# Reviewing a nanobody interface with a bacterial toxin

The methionine that begins the target chain lay within the binding site, alongside hydrophobic strand residues and several acidic side chains. The target was a bacterial toxin, possibly one domain of it, and the binder was a 119-residue nanobody. No experimental measurements were involved: all structures and binding effects were computational predictions.

Target sequence: MDIIWDKNKNDLLKLSRNISFEEISEKIVNKEYIDIIENPIREDQLYFIMSINNYIWILLFIIDEKLNIVLKTAFPSRKFNMKYGGRK

Starting nanobody: QWQLVESGGGLVQAGGSLRLSCTASGFPVFFLIMGWYRQTAGNEREWVAFIMRRGSKTYADSVKGRFTISRDNAKNTVYLQMNSLKPEDTAVYYCAALAFDPAGIRSYWGQGTPVTVSS

This is the structural model for those sequences.
């Protein structure tokens, strides 16, 4: 089982959001996330809930046919920051 | 050591039913996702169904309406109810799981259980 991603999407995230899948992957391996939940709209998609720079980010991923974790995108979420923000 | 143990495969007539079971032995922290794959000779392994820890289910288009996945988290067991079986469903069925444990996130595969659907 591996954690994999599309290089072009990672490059776009670095430019647009100053975040990388390398950094996120390291957090996943070190269990630096608050929860894993199912996307309420797309049942085939999952979210890592994690704190990055004192704000709650959603890391959207899917599981491929070889049970790899495929990272798709990452975005800060005001909704989940209200729910999970300030966690001790 | 963690193991996935499949059972319930066999020979069945077209239109028939089988129920596959897969039990995780050992005491993992928990499984994030459990599911089923199948493989025919000379082909890549095909995803069949996943079930999430919280019970959300997804299916391959080829089995929707005929197959139902379920799980019993207390027993670390997943089931695949296969109804209205077709010869095209003939394959070795593999149980799979993605789990968190002290060594990190790990994937597990069963040894497979053969299913033959005769016309």
């Amino acid at each position: 089982m591996d954690i994999i991603w599309d290089k072009n999407k990672n490059d776009l995230l670095k430019l647009s959001r100053n975040i990388s899948f390398e950094e996120i992957s390291e957090k996943i391996v070190n269990k630096e996330y608050i929860d894993i939940i199912e996307n309420p709209i797309r049942e085939d998609q999952l979210y890592f809930i994690m704190s990055i720079n004192n704000y709650i980010w959603i890391l959207l991923f899917i599981i491929d046919e070889k049970l790899n974790i495929v990272l798709k995108t990452a975005f800060p979420s005001r909704k989940f920051n209200m729910k999970y923000g300030g966690r001790k | 050591q963690w193991q996935l143990v499949e059972s319930g495969g066999g020979l069945v007539q077209a239109g028939g039913s089988l129920r596959l079971s897969c039990t995780a032995s050992g005491f993992p922290v928990f499984f994030l996702i459990m599911g089923w794959y199948r493989q025919t000779a000379g082909n890549e392994r095909e995803w069949v169904a996943f079930i999430m820890r919280r019970g959300s289910k997804t299916y391959a288009d080829s089995v929707k309406g005929r197959f139902t996945i379920s799980r019993d988290n207390a027993k670390n067991t997943v089931y695949l109810q296969m109804n209205s079986l077709k010869p095209e469903d003939t394959a070795v069925y593999y149980c799979a799981a993605l789990a968190f444990d002290p060594a990190g996130i790990r994937s597990y595969w069963g040894q497979g259980t053969p299913v033959t659907v005769s016309s």

Numbering runs sequentially along each chain and follows no antibody scheme. Each nanobody mutant was compared with the parent sequence, meaning the best design up to that point.

## Ser56Asp and Ser107Gly

Aspartate in place of Ser56 (CDR2), with glycine in place of Ser107 (CDR3), was predicted to destabilize binding. Ser56 had rested against target Glu38, and Ser107 against target Met1 and Leu67. The mutant could not be placed reliably, so repulsion between acids was only a possible cause. Both serines stayed.

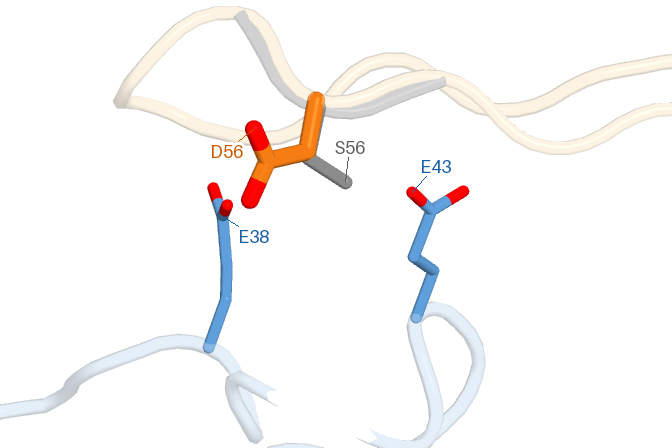
Aspartate (orange) in place of Ser56 (gray), overlaid on the parent pose near target Glu38 and Glu43 (blue). Here and below, any dashes link polar atoms that lie close in one sampled model; the discussion ignores those that don't recur across predictions.

## Leu32Met and Ile33Val

Methionine in place of Leu32 and valine in place of Ile33 made predicted binding little different and were not kept. In CDR1, position 32 lost its packing on target Ile36, and position 33 now only grazed target Ile63. Some loosening here was apparently tolerated.

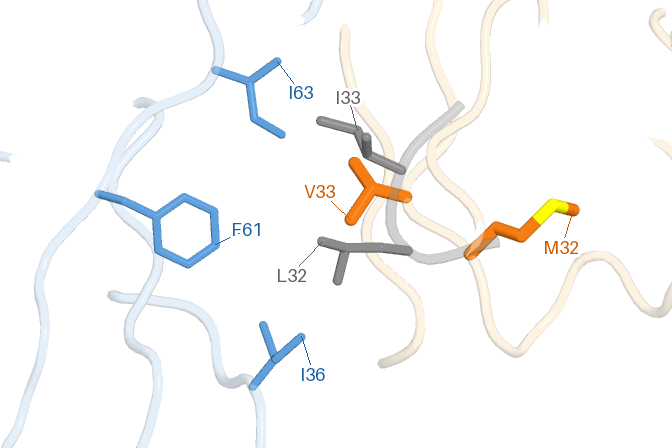
Methionine in place of Leu32 and valine in place of Ile33, with target Ile36, Phe61 and Ile63.

## Ser56Glu and Ile105Thr

Glutamate in place of Ser56 and threonine in place of Ile105 seemed to diminish predicted affinity and were dropped. No dependable pose emerged. An acid beside target Glu38 may have hurt, as may a polar group where CDR3's Ile105 had met target Met1 and Ile69.

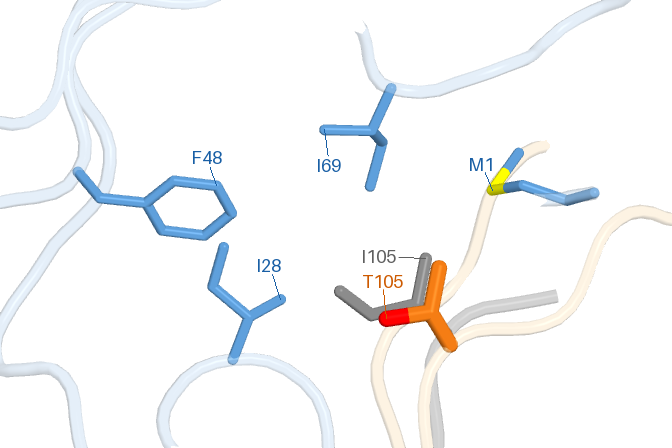
Threonine in place of Ile105, with target Met1, Ile28, Phe48 and Ile69.

## Gly104Asp and Arg106Tyr

Aspartate in place of Gly104 and tyrosine in place of Arg106 were computed to destabilize binding, so the parent sequence stood. The original CDR3 residues had only brushed target Lys31 and Met1, respectively. With the mutant's placement uncertain, contacts did not explain the loss.

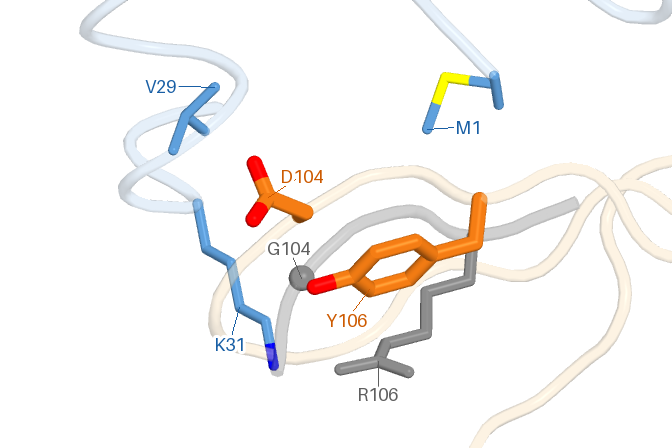
Aspartate in place of Gly104 and tyrosine in place of Arg106, overlaid on the parent pose near target Met1, Val29 and Lys31.

## Phe50Val and Thr58Ser

Valine in place of Phe50 and serine in place of Thr58 made modelled binding weaker and were discarded. In CDR2, Phe50 had covered target Ile63 and Leu67, while Thr58 had met target Glu43 and Asp44. Smaller side chains plausibly gave up packing, although no trustworthy pose was available to show it.

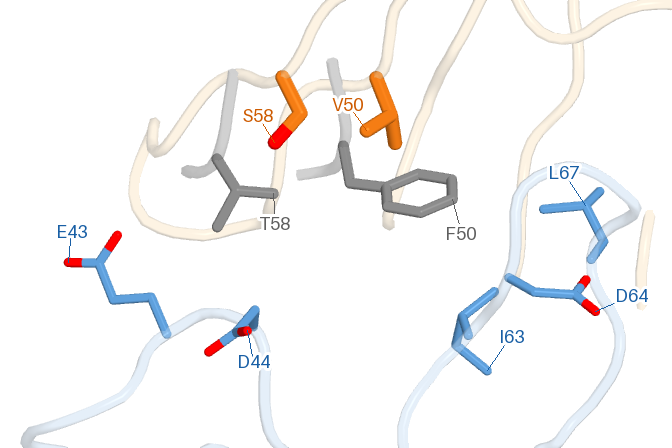
Valine in place of Phe50 and serine in place of Thr58, with target Glu43, Asp44, Ile63 and Leu67.

## Phe30Arg and Phe100Trp

Arginine in place of Phe30 and tryptophan in place of Phe100 seemed to enhance predicted affinity, and both entered the parent sequence. CDR1's Phe30 had lacked a lasting contact, whereas Arg30 formed a salt bridge with target Asp35 and a hydrogen bond to the backbone of target Ile36.

In CDR3, Trp100 preserved packing against target Tyr33 and Ile36 and extended it to Asp35. It also hydrogen-bonded to that tyrosine, which a phenylalanine side chain cannot do. Either substitution could have supplied the gain.

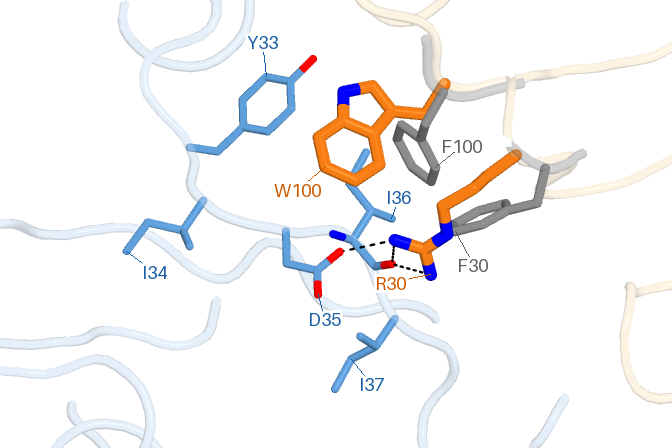
Arginine in place of Phe30 and tryptophan in place of Phe100, with the old binder overlaid on the new pose near target Tyr33, Asp35 and Ile36.

## Met52Arg and Pro102Ser

Arginine in place of Met52 and serine in place of Pro102 were predicted to stabilize binding and were carried forward. CDR2's Met52 had touched target Glu38, Asp44 and Leu46, while Arg52 lay against Asp44 alone. Its positive charge may have suited this acidic patch, though no salt bridge appeared. CDR3's position 102 skimmed target Lys31 before and after, and its contribution was not isolated.

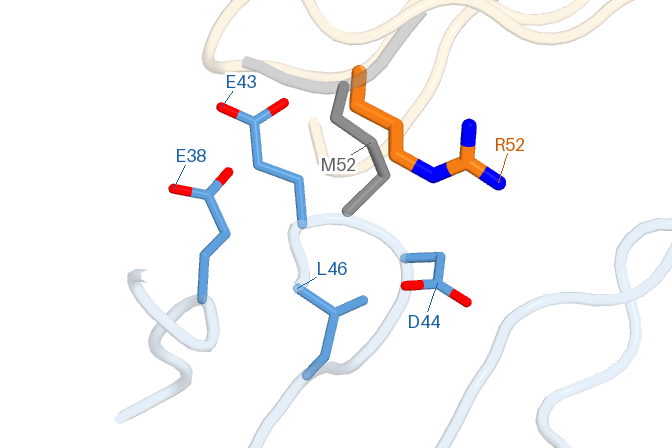
Arginine in place of Met52, with target Glu38, Glu43, Asp44 and Leu46.

## Gly104Tyr and Ile105Phe

Tyrosine in place of Gly104 and phenylalanine in place of Ile105 made predicted binding far weaker and were rejected. Tyr104 gained a hydrogen bond to target Lys31. Phe105 kept target Met1, Ile36 and Ile69 but exchanged Phe48 for Phe61. Meanwhile, binder Trp100 lost its hydrogen bond to target Tyr33, suggesting that the added bulk disturbed the fit of CDR3.

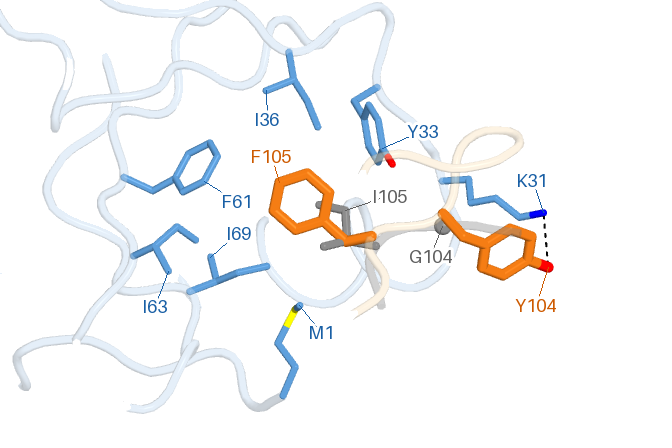
Tyrosine in place of Gly104 and phenylalanine in place of Ile105, with target Met1, Lys31, Ile36, Phe61 and Ile69.

## Arg52His

Histidine in place of Arg52 seemed to lower computed affinity, so arginine remained. Histidine retained contact with target Asp44 and added Glu43, but this shorter, mostly uncharged side chain probably complemented the acidic loop less well.

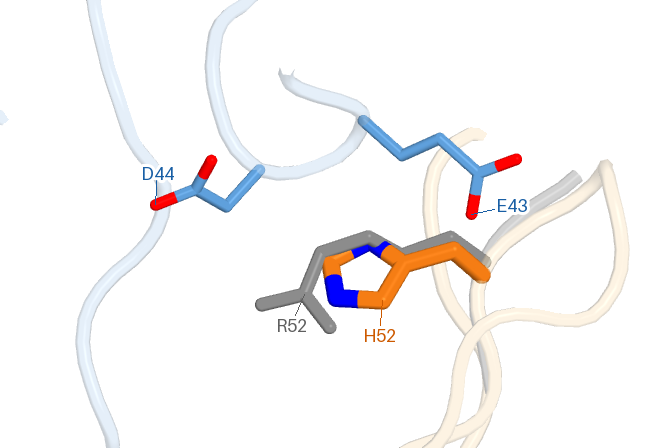
Histidine in place of Arg52, with target Glu43 and Asp44.

## Ala103Leu

Leucine in place of Ala103 was predicted to be about neutral for binding and was not adopted. Both residues made only glancing contact with target Lys31, so the larger CDR3 side chain apparently found nothing to fill.

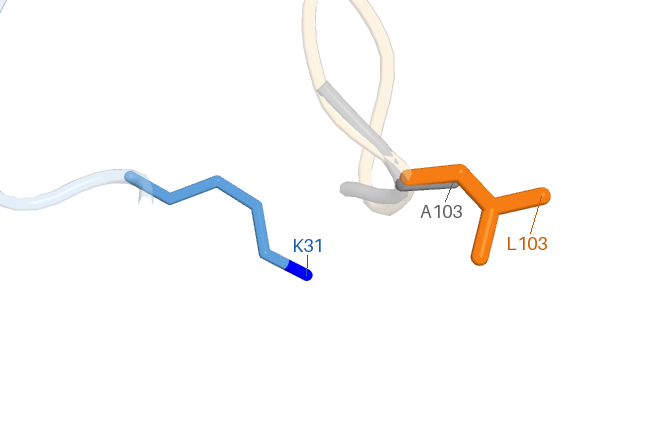
Leucine in place of Ala103, with target Lys31.

## Phe50Asn and Ser107Trp

Asparagine in place of Phe50 and tryptophan in place of Ser107 made expected binding weaker and were set aside. Trp107 settled against target Met1 and Leu67, which serine had only brushed, but Asn50 gave up the ring's contacts with target Asp64, Glu65 and Leu67. Binder Trp100 also lost its hydrogen bond. Like the valine mutant, this suggested a role for Phe50 without isolating it.

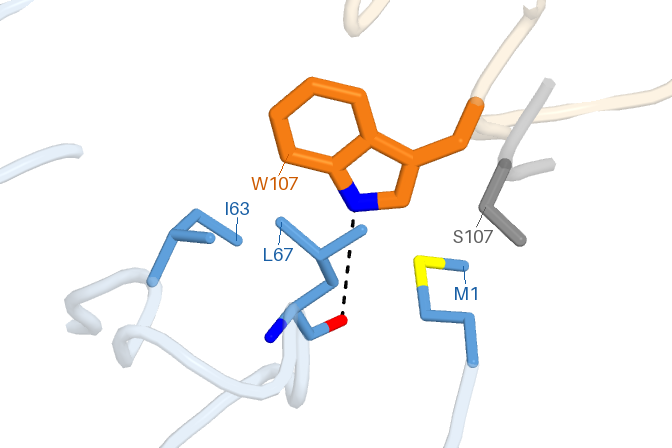
Tryptophan in place of Ser107, with target Met1, Ile63 and Leu67.

## Arg30Thr and Ile105Val

Threonine in place of Arg30 and valine in place of Ile105 seemed to leave predicted affinity intact, and the parent sequence was retained. The salt bridge to target Asp35 disappeared, and Val105 held target Phe48 and Ile69 but lost Met1 and Ile36. A new salt bridge from binder Arg53 to target Glu38 may have compensated.

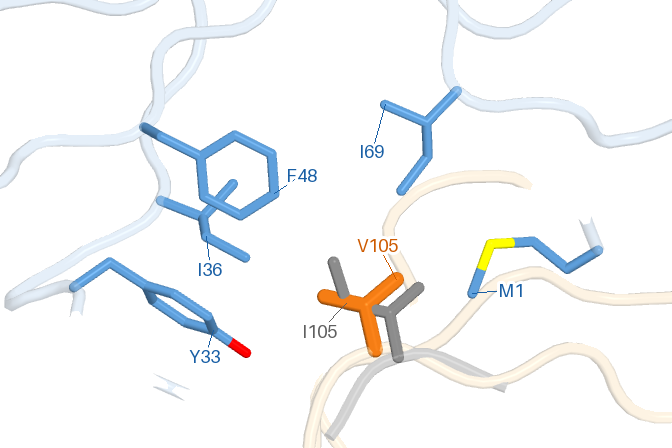
Valine in place of Ile105, with target Met1, Ile36, Phe48 and Ile69.

## Arg52Lys

Lysine in place of Arg52 was computed to destabilize binding severely and was rejected. Lysine still lay against target Asp44 and added hydrogen bonds to the backbone of target Glu43 and Asp44, so its contacts did not explain the drop. Positive charge alone appeared insufficient, and arginine's broad guanidinium group may have mattered.

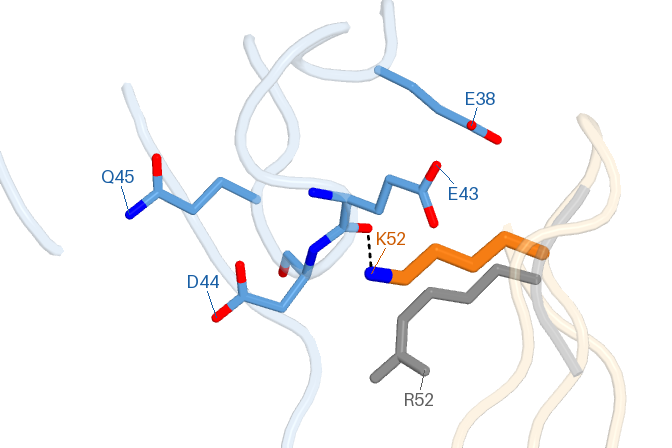
Lysine in place of Arg52, with target Glu38, Glu43, Asp44 and Gln45.

## Leu32Arg

Arginine in place of Leu32 made modelled binding essentially no different and was not kept. It traded packing on target Ile36 for a salt bridge to target Glu38. The pose shifted, and binder Arg30 lost its bridge to target Asp35, so gains and losses may have cancelled.

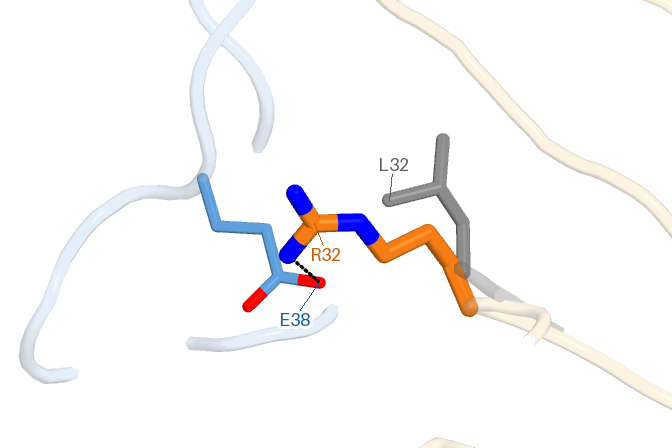
Arginine in place of Leu32, with the old binder overlaid on the new pose near target Glu38.

## Val29Pro

Proline in place of Val29 seemed to enhance predicted affinity and joined the parent sequence. Neither residue touched the target consistently, so contacts offered no explanation. Proline restricts the backbone and may have steadied CDR1 in a useful shape.

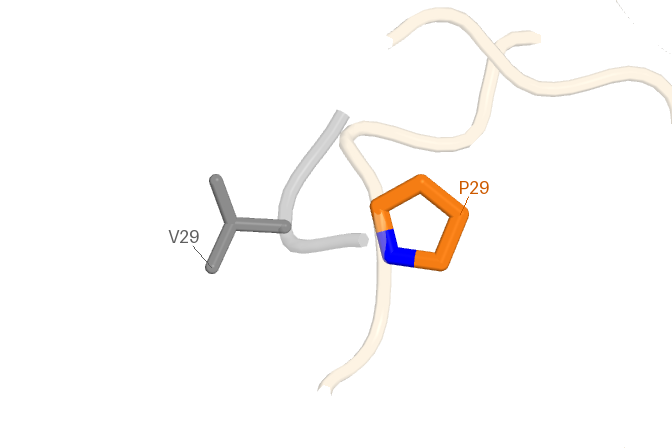
Proline in place of Val29, with no target residue near enough to draw.

## Arg52Tyr and Leu98Arg

Tyrosine in place of Arg52 and arginine in place of Leu98 were predicted to destabilize binding and were dropped. Tyr52 met target Glu43 and Asp44, as histidine had. In CDR3, Arg98 kept target Ile63, lost Met1, and reached Ile69 and Leu67, hydrogen-bonding to the latter's backbone. Removing Arg52 or placing a charge among hydrophobic residues could each have been costly.

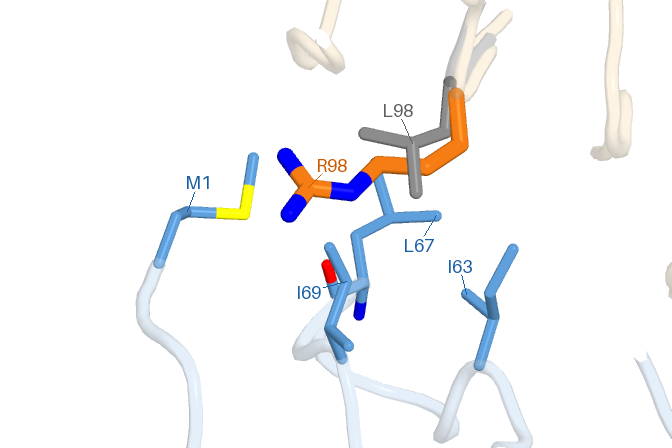
Arginine in place of Leu98, with target Met1, Ile63, Leu67 and Ile69.

## The resulting design

The best design carried Pro29, Arg30, Arg52, Trp100 and Ser102. It was predicted to bind far better than the starting nanobody, and its interface was modelled with moderate confidence.

Final sequence: QWQLVESGGGLVQAGGSLRLSCTASGFPPRFLIMGWYRQTAGNEREWVAFIRRRGSKTYADSVKGRFTISRDNAKNTVYLQMNSLKPEDTAVYYCAALAWDSAGIRSYWGQGTPVTVSS

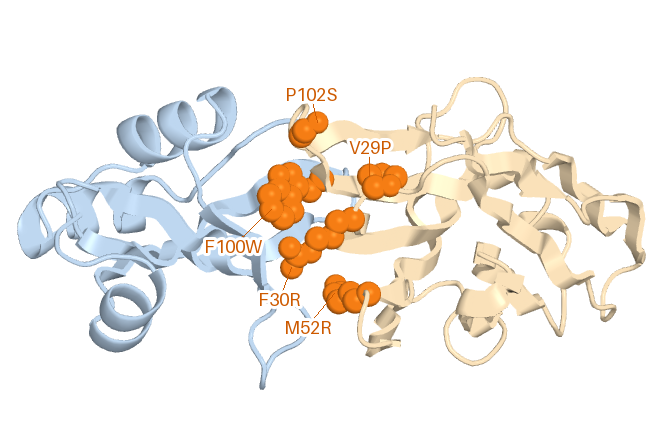
The final complex, with the target pale blue, the binder pale orange and the substituted side chains as orange spheres.

## What the predictions favored

On the target's hydrophobic surface, the predictions favored aromatic and aliphatic partners. Binder Trp100 covered target Tyr33 and Ile36, binder Leu98 met target Met1 and Ile63, and binder Phe50 and Trp109 shared target Leu67. Binder position 105 suited isoleucine, with valine tolerated in one paired mutant.

Facing the target's acids, arginine at binder position 52 was the clearest preference, outperforming both histidine and lysine in single substitutions. Binder Arg30 paired with target Asp35 but appeared replaceable, while proline at binder position 29 helped without steady contact.

The remaining cautions came from paired substitutions and were less certain. The predictions disfavored binders with an acid at 56, a small residue at 50, arginine at 98, or aromatic rings at both 104 and 105.